# Minibinder designs against a GCN5-related N-acetyltransferase

The target is a GCN5-related N-acetyltransferase from Desulfuromonadia.

Target sequence: MKDLSVARLAKSDAAALSRLLSSDSNDYKQYFIPFDADEKSLAVRLGSVVQDRYWGIGFGNILIGLFMLRGFDEGYQRPSFGVYISHAYSGKGLARFALEYCISWCRLNGIDRMMLKVHPENHYARKTYEDAGFVPVEICRRTGHTIMERRWSER

Starting binder sequence: MIDEILEELKEALEKLLKKYDDNYSGGDDAFIKFFALYFELELFYEYAKENGDEKNAKKAKELMEIVKKFLKEIEEEENEEEEEEEN

Here is the predicted structure of the unmutated complex.
Amino acid sequence: MKDLSVARLAKSDAAALSRLLSSDSNDYKQYFIPFDADEKSLAVRLGSVVQDRYWGIGFGNILIGLFMLRGFDEGYQRPSFGVYISHAYSGKGLARFALEYCISWCRLNGIDRMMLKVHPENHYARKTYEDAGFVPVEICRRTGHTIMERRWSER
Amino acid sequence: MIDEILEELKEALEKLLKKYDDNYSGGDDAFIKFFALYFELELFYEYAKENGDEKNAKKAKELMEIVKKFLKEIEEEENEEEEEEEN
Repeated sequence: MKDLSVARLAKSDAAALSRLLSSDSNDYKQYFIPFDADEKSLAVRLGSVVQDRYWGIGFGNILIGLFMLRGFDEGYQRPSFGVYISHAYSGKGLARFALEYCISWCRLNGIDRMMLKVHPENHYARKTYEDAGFVPVEICRRTGHTIMERRWSER
Repeated sequence: MIDEILEELKEALEKLLKKYDDNYSGGDDAFIKFFALYFELELFYEYAKENGDEKNAKKAKELMEIVKKFLKEIEEEENEEEEEEEN
């Protein structure tokens, strides 16, 4: 029996993704939305991916999380990880799972490092990433977010 | 490199099974750990299939079935406890 699921998001998932990204309070989501949550915009985004990866976490028939690796389609060799978990399902280890899943994906695909951006006031997320071996390496000049990176050992 | 990743996943499963074989108390932590391993194995399985590596795909599938059986046992124990509470 599967209460939780993981699958790549397709254009047809745009409505569910829009609901996920629009449902929580502005305070909860103020640090996490890297792109427009409008359904039409999401359908275009999901339908235009080539190498970038968008995954969803489902609970039953409800989308409760999004995680992604972006940057490949813009020519970057170091992908940027992003994750958003519905507030109702936060604190259960799902973001850490998504992070580890993407690390495994990168290893299988010959990619030796991953980055992410975290708002300096998002202390919970920062702690999670530090515990997973990410270290701050830069400040994004455009947004003020901390850029964190992890390289994984071949040993 | 690919064989090393599968061996790491197999070792992780063996450790998780040993830890919970005699001491399983239930709860979200155990379920999430097996759930995570299932989807990492699925990721490996799909990669192996795409590359025509039928031997490693079969090994990954066998490990996934072991994890799936354990997840079902956890859910069945939780369902039995819920039915008893209804009485």

All structures and changes in binding described here are computed predictions, not measurements.

1. A36Y/Y38H in the binder leaves computed binding about the same. Tyrosine at position 36, in helix 2, lies against target F97 as alanine did, and its larger ring finds no further partner. Position 38 has no steady target contact with either side chain. Binder E75 picks up a contact with target K2, but the starting design remains the baseline.

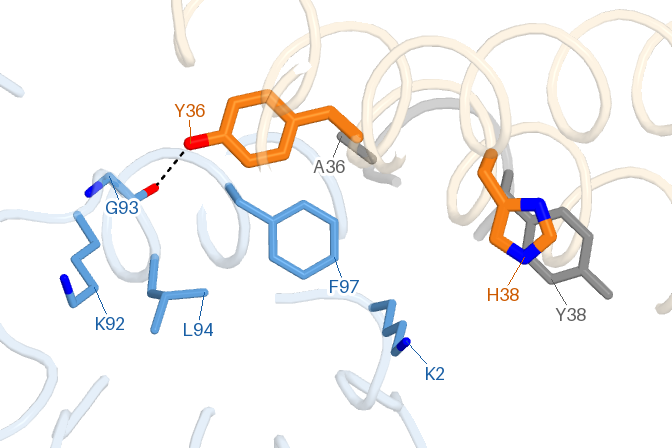
A36Y/Y38H near target K2, L94 and F97, with old side chains in gray, new ones in orange and target residues in blue. Each close-up shows one of several predicted models, with close polar atoms joined by dashes; the text follows the consensus of the predictions, so the two can differ.

2. F44W/K72V is predicted to impair binding severely. In the baseline, F44 of helix 2 rests against target L108, while K72 of helix 3 makes no lasting contact. The mutant cannot be placed reliably on the target. Tryptophan may be too bulky beside L108, but an effect of valine on helix 3 cannot be excluded.

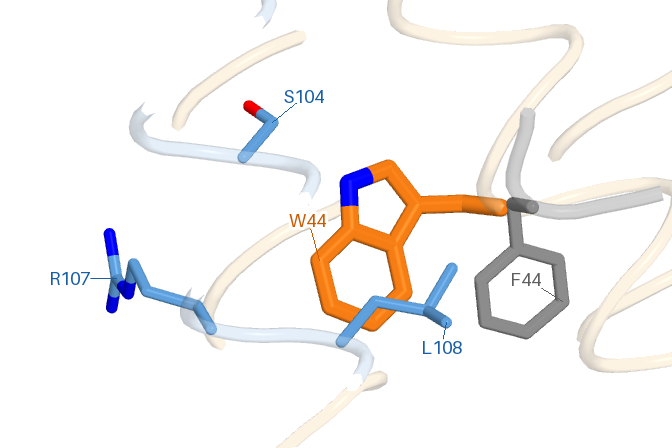
F44W with target S104, R107 and L108.

3. With L43K, computed binding goes down sharply. The original leucine, in helix 2, sits among Y101, S104, W105 and L108 of a target helix, and the lysine variant has no dependable bound structure. The likely cause is the cost of burying a charge in this largely hydrophobic patch.

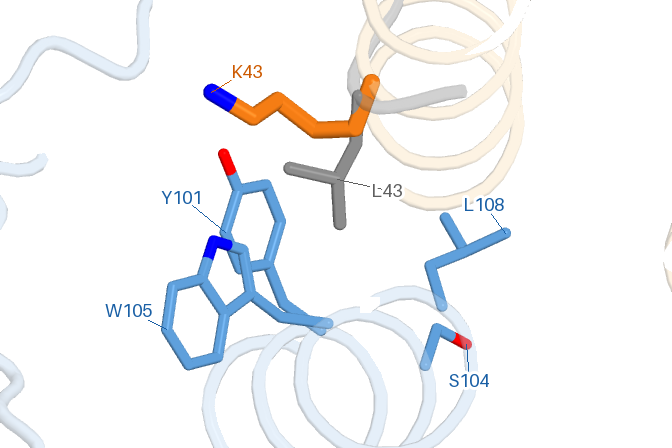
L43K with target Y101, S104, W105 and L108.

4. A36I/Y47V is predicted to impair binding. Both helix 2 positions keep their partners, target F97 for position 36 and target L108 for position 47, so the contacts alone do not explain the loss. Both new residues branch at the β-carbon, which helices tend to disfavor, and valine offers less surface than tyrosine. Either mutation could be responsible.

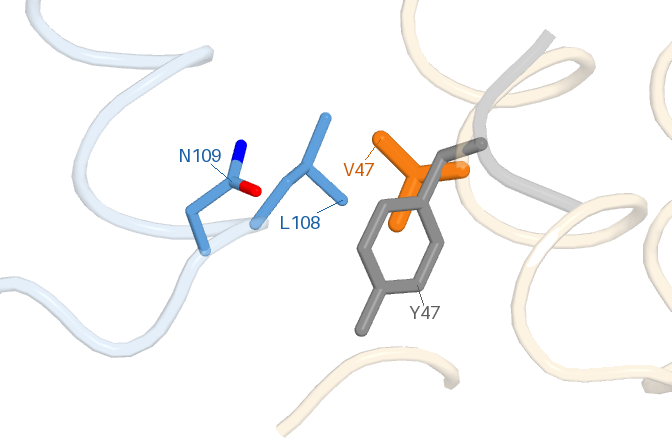
Y47V with target L108 and N109.

5. L43I/E75I sends computed binding far down. In the baseline, E75 of helix 3 touches target M1 and hydrogen-bonds to its backbone, although it lies near the like charge of target D3. Isoleucine removes that repulsion but cannot make the side-chain hydrogen bond, and at position 43 it reshapes the group facing target Y101 and W105. No reliable complex emerges, and the two effects cannot be separated.

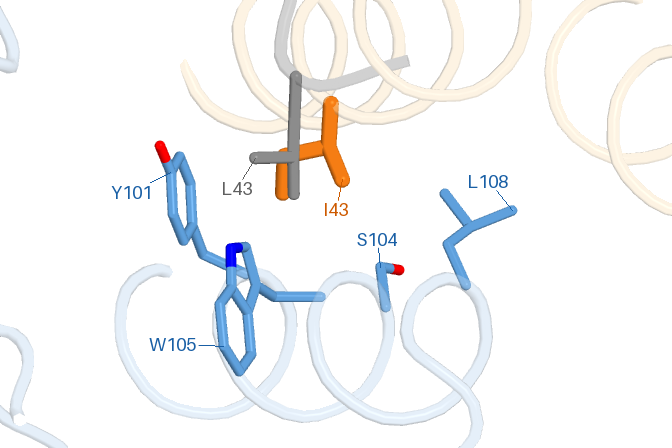
L43I with target Y101, S104, W105 and L108.

6. Y38F/L43I is predicted to impair binding greatly. Binder position 38 still has no steady partner, and binder E75 gains a contact with target K2. I43 keeps target Y101, W105 and L108 but loses S104. L43I is shared with design 5, which suggests, without isolating it, that this site depends on the shape of leucine as well as its hydrophobicity.

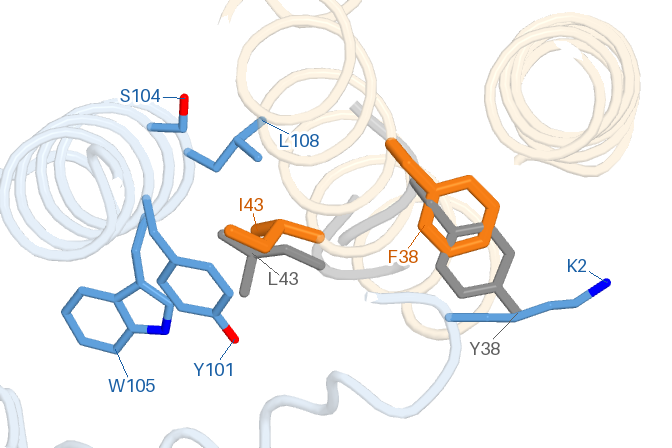
Y38F/L43I with target K2, Y101, S104, W105 and L108.

7. For L43V, computed binding goes down steeply. The binder has no trustworthy placement on the target, so the new contacts are unknown. Valine is nonpolar but shorter than leucine and, like isoleucine, β-branched. It probably cannot fill the space among target Y101, S104, W105 and L108 in the same way.

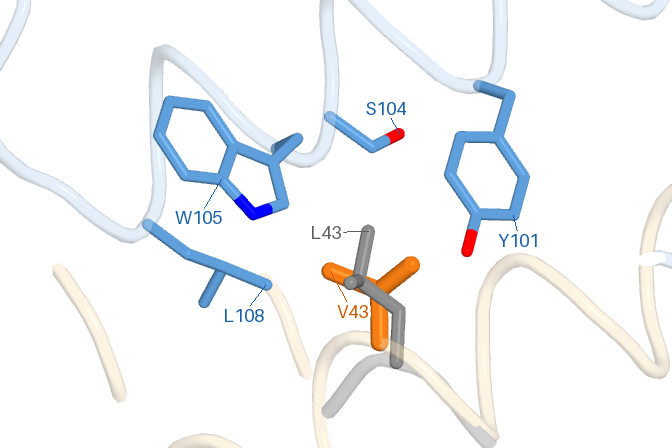
L43V with target Y101, S104, W105 and L108.

8. A36L/F39Y is predicted to improve binding. Where binder A36 touched only target F97, leucine also reaches E100 and Y101, which neither tyrosine nor isoleucine did. One turn along helix 2, Y39 keeps the phenylalanine's contacts with target V6, F97 and Y101, loses S5, and adds a hydrogen bond to the V6 backbone. Binder E75 also meets target K2. The gain may come from the wider packing, the new hydroxyl or both, and the pair is carried forward into the baseline.

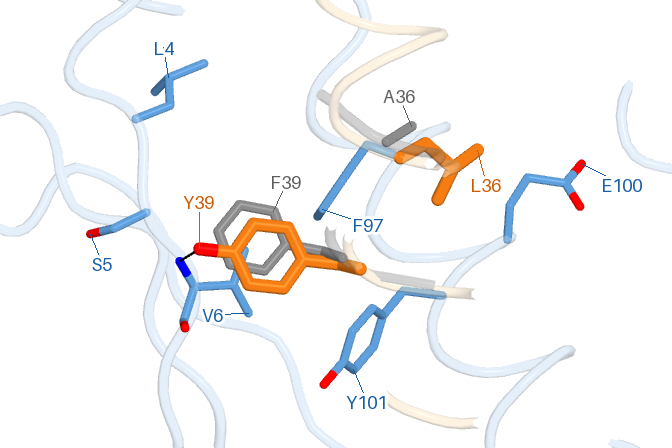
A36L/F39Y with target L4, S5, V6, F97, E100 and Y101.

9. With E8Y, computed binding goes down. E8 in binder helix 1 forms a salt bridge with target R107, whereas tyrosine finds no stable partner. Binder L43 also loses its contact with target S104. The missing charge pair is the simplest explanation.

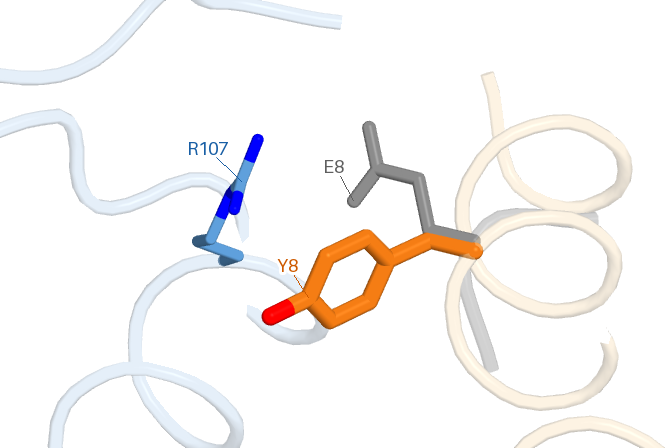
E8Y with target R107.

10. E8R/L43E is predicted to impair binding heavily. Arginine puts a positive charge where binder E8 paired with target R107, and glutamate puts a negative one where binder L43 met target Y101, S104 and W105. Both are plausible liabilities, but there is no reliable bound structure to show what either does.

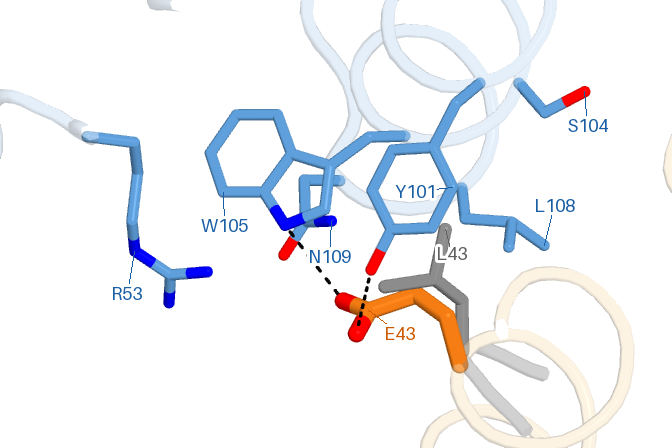
L43E with target R53, Y101, S104, W105 and L108.

11. M1G/E40Q makes computed binding go up. Binder residue 1, in a loop, has no steady target contact before or after. In helix 2, Q40 keeps the hydrogen bond that glutamate made to target S104, though it no longer packs against that serine. The contacts do not account for the gain. A neutral amide may be easier to bury than a carboxylate, but neither mutation is tested alone. Both enter the baseline.

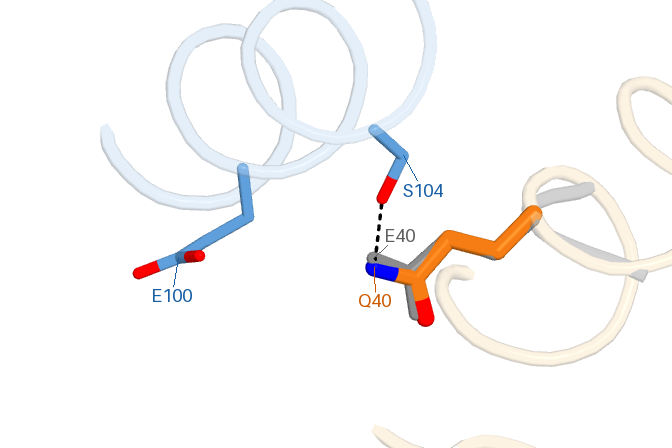
E40Q with target E100 and S104.

12. F35I/L43E is predicted to impair binding. In helix 2, I35 retains target L4 and F97 but gives up S5 and V6. E43 hydrogen-bonds to target Y101 and W105, yet keeps only W105 of leucine's packing partners. Binder Y39 loses target F97 and its bond to the V6 backbone, and binder F31 loses target L4, while binder I32 and Q40 gain packing with target F97 and S104, respectively. The new hydrogen bonds may not repay the burial of a charge, although the share due to F35I is unknown.

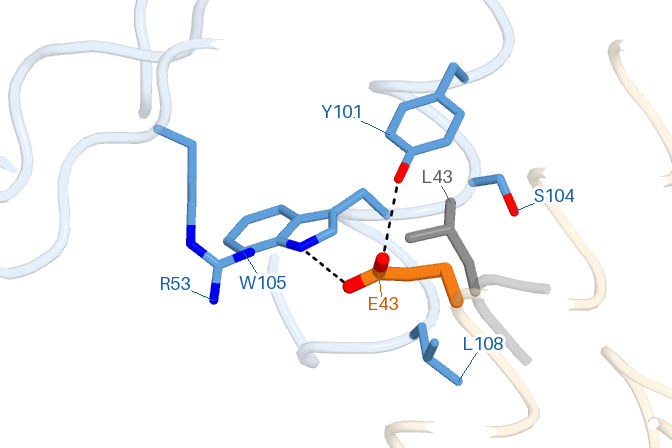
L43E with target R53, Y101, S104, W105 and L108.

13. After E78A, computed binding is essentially unchanged. E78 in binder helix 3 only grazes target M1, and alanine makes no persistent contact, so this side chain appears to contribute little. The baseline keeps E78.

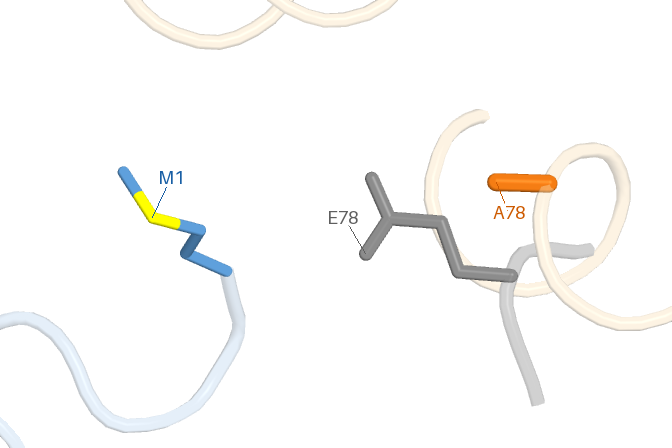
E78A with target M1.

14. F35N is predicted to improve binding. The phenylalanine touched target L4, S5, V6 and F97, whereas asparagine touches only L4. Nearby, binder F31 gains target F59, and binder I32 gains target L94 and F97. Binder Y39 loses target F97 and its bond to the V6 backbone, and binder E75 loses target K2. Removing the large ring may let this stretch of helix 2 settle so that its neighbors fit better. Isoleucine is also smaller, but L43E could have masked any such benefit in design 12. N35 joins the baseline.

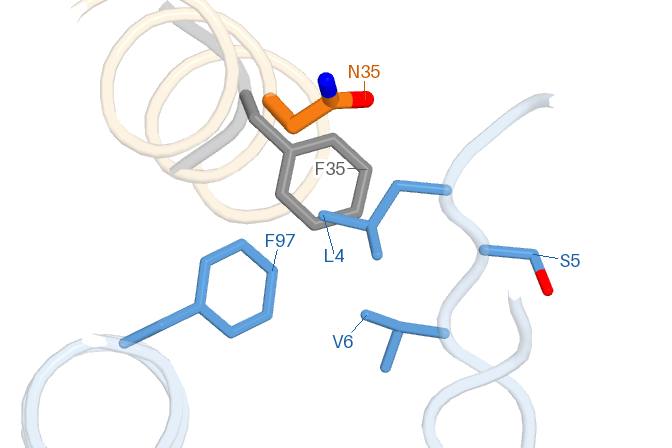
F35N with target L4, S5, V6 and F97.

15. F44V makes little difference to computed binding. Valine contacts target L108 as phenylalanine did, and binder Y47 gains a hydrogen bond to the L108 backbone. A smaller nonpolar side chain seems sufficient here, but the baseline keeps F44.

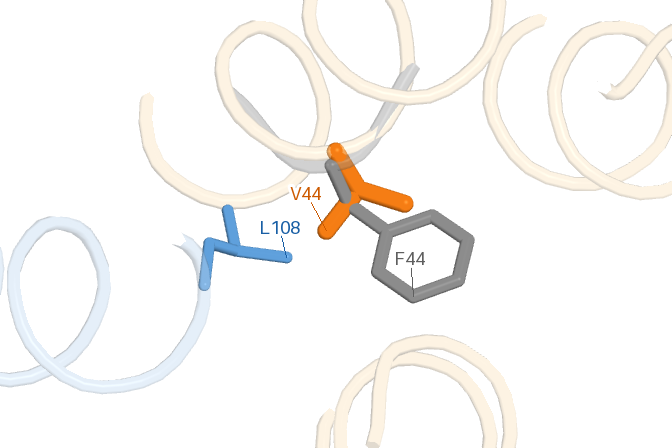
F44V with target L108.

The best design overall is design 14, which carries M1G/F35N/A36L/F39Y/E40Q. Its predicted binding is far better than that of the starting design, and its interface is modelled with confidence.

Final binder sequence: GIDEILEELKEALEKLLKKYDDNYSGGDDAFIKFNLLYYQLELFYEYAKENGDEKNAKKAKELMEIVKKFLKEIEEEENEEEEEEEN

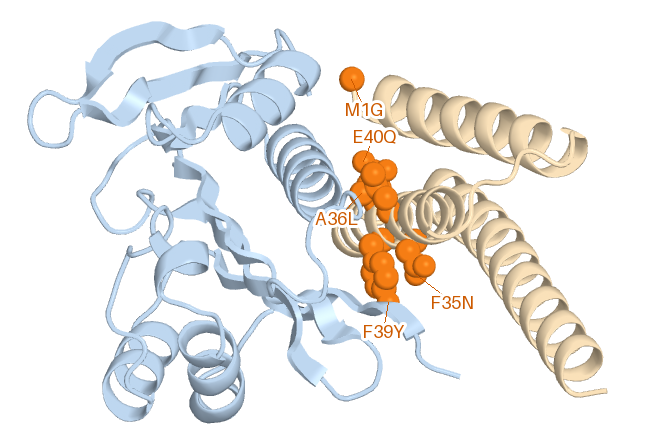
The whole final complex, with the target in pale blue, the binder in pale orange and side chains that differ from the start as orange spheres.

The predictions favor a binder that lays helix 2 along the target's helical surface from L94 to L108 and the adjoining strand from L4 to V6. Binder position 43 appears the most demanding, calling for leucine against target Y101 and W105. Leucine at 36 and tyrosine at 39 are favored as a pair. In the final complex, L36 spans target F97, E100 and Y101, while Y39 touches target S5, V6 and Y101 and hydrogen-bonds to the L4 backbone. Asparagine is preferred to phenylalanine at 35, with binder F31 and I32 covering target L4, F59, L94 and F97. Glutamine at 40, favored together with glycine at 1, hydrogen-bonds to target S104.

Around this core, binder I5, F44 and Y47 supply nonpolar surface for target L108, with valine tolerated at 44. The predictions favor an acidic residue at binder position 8 opposite target R107, and binder D28, which is never varied, pairs similarly with target K92. They argue against charged or β-branched residues at 43 and against giving up the E8 salt bridge. F44W/K72V and A36I/Y47V are also disfavored, though the evidence applies only to each pair as a whole.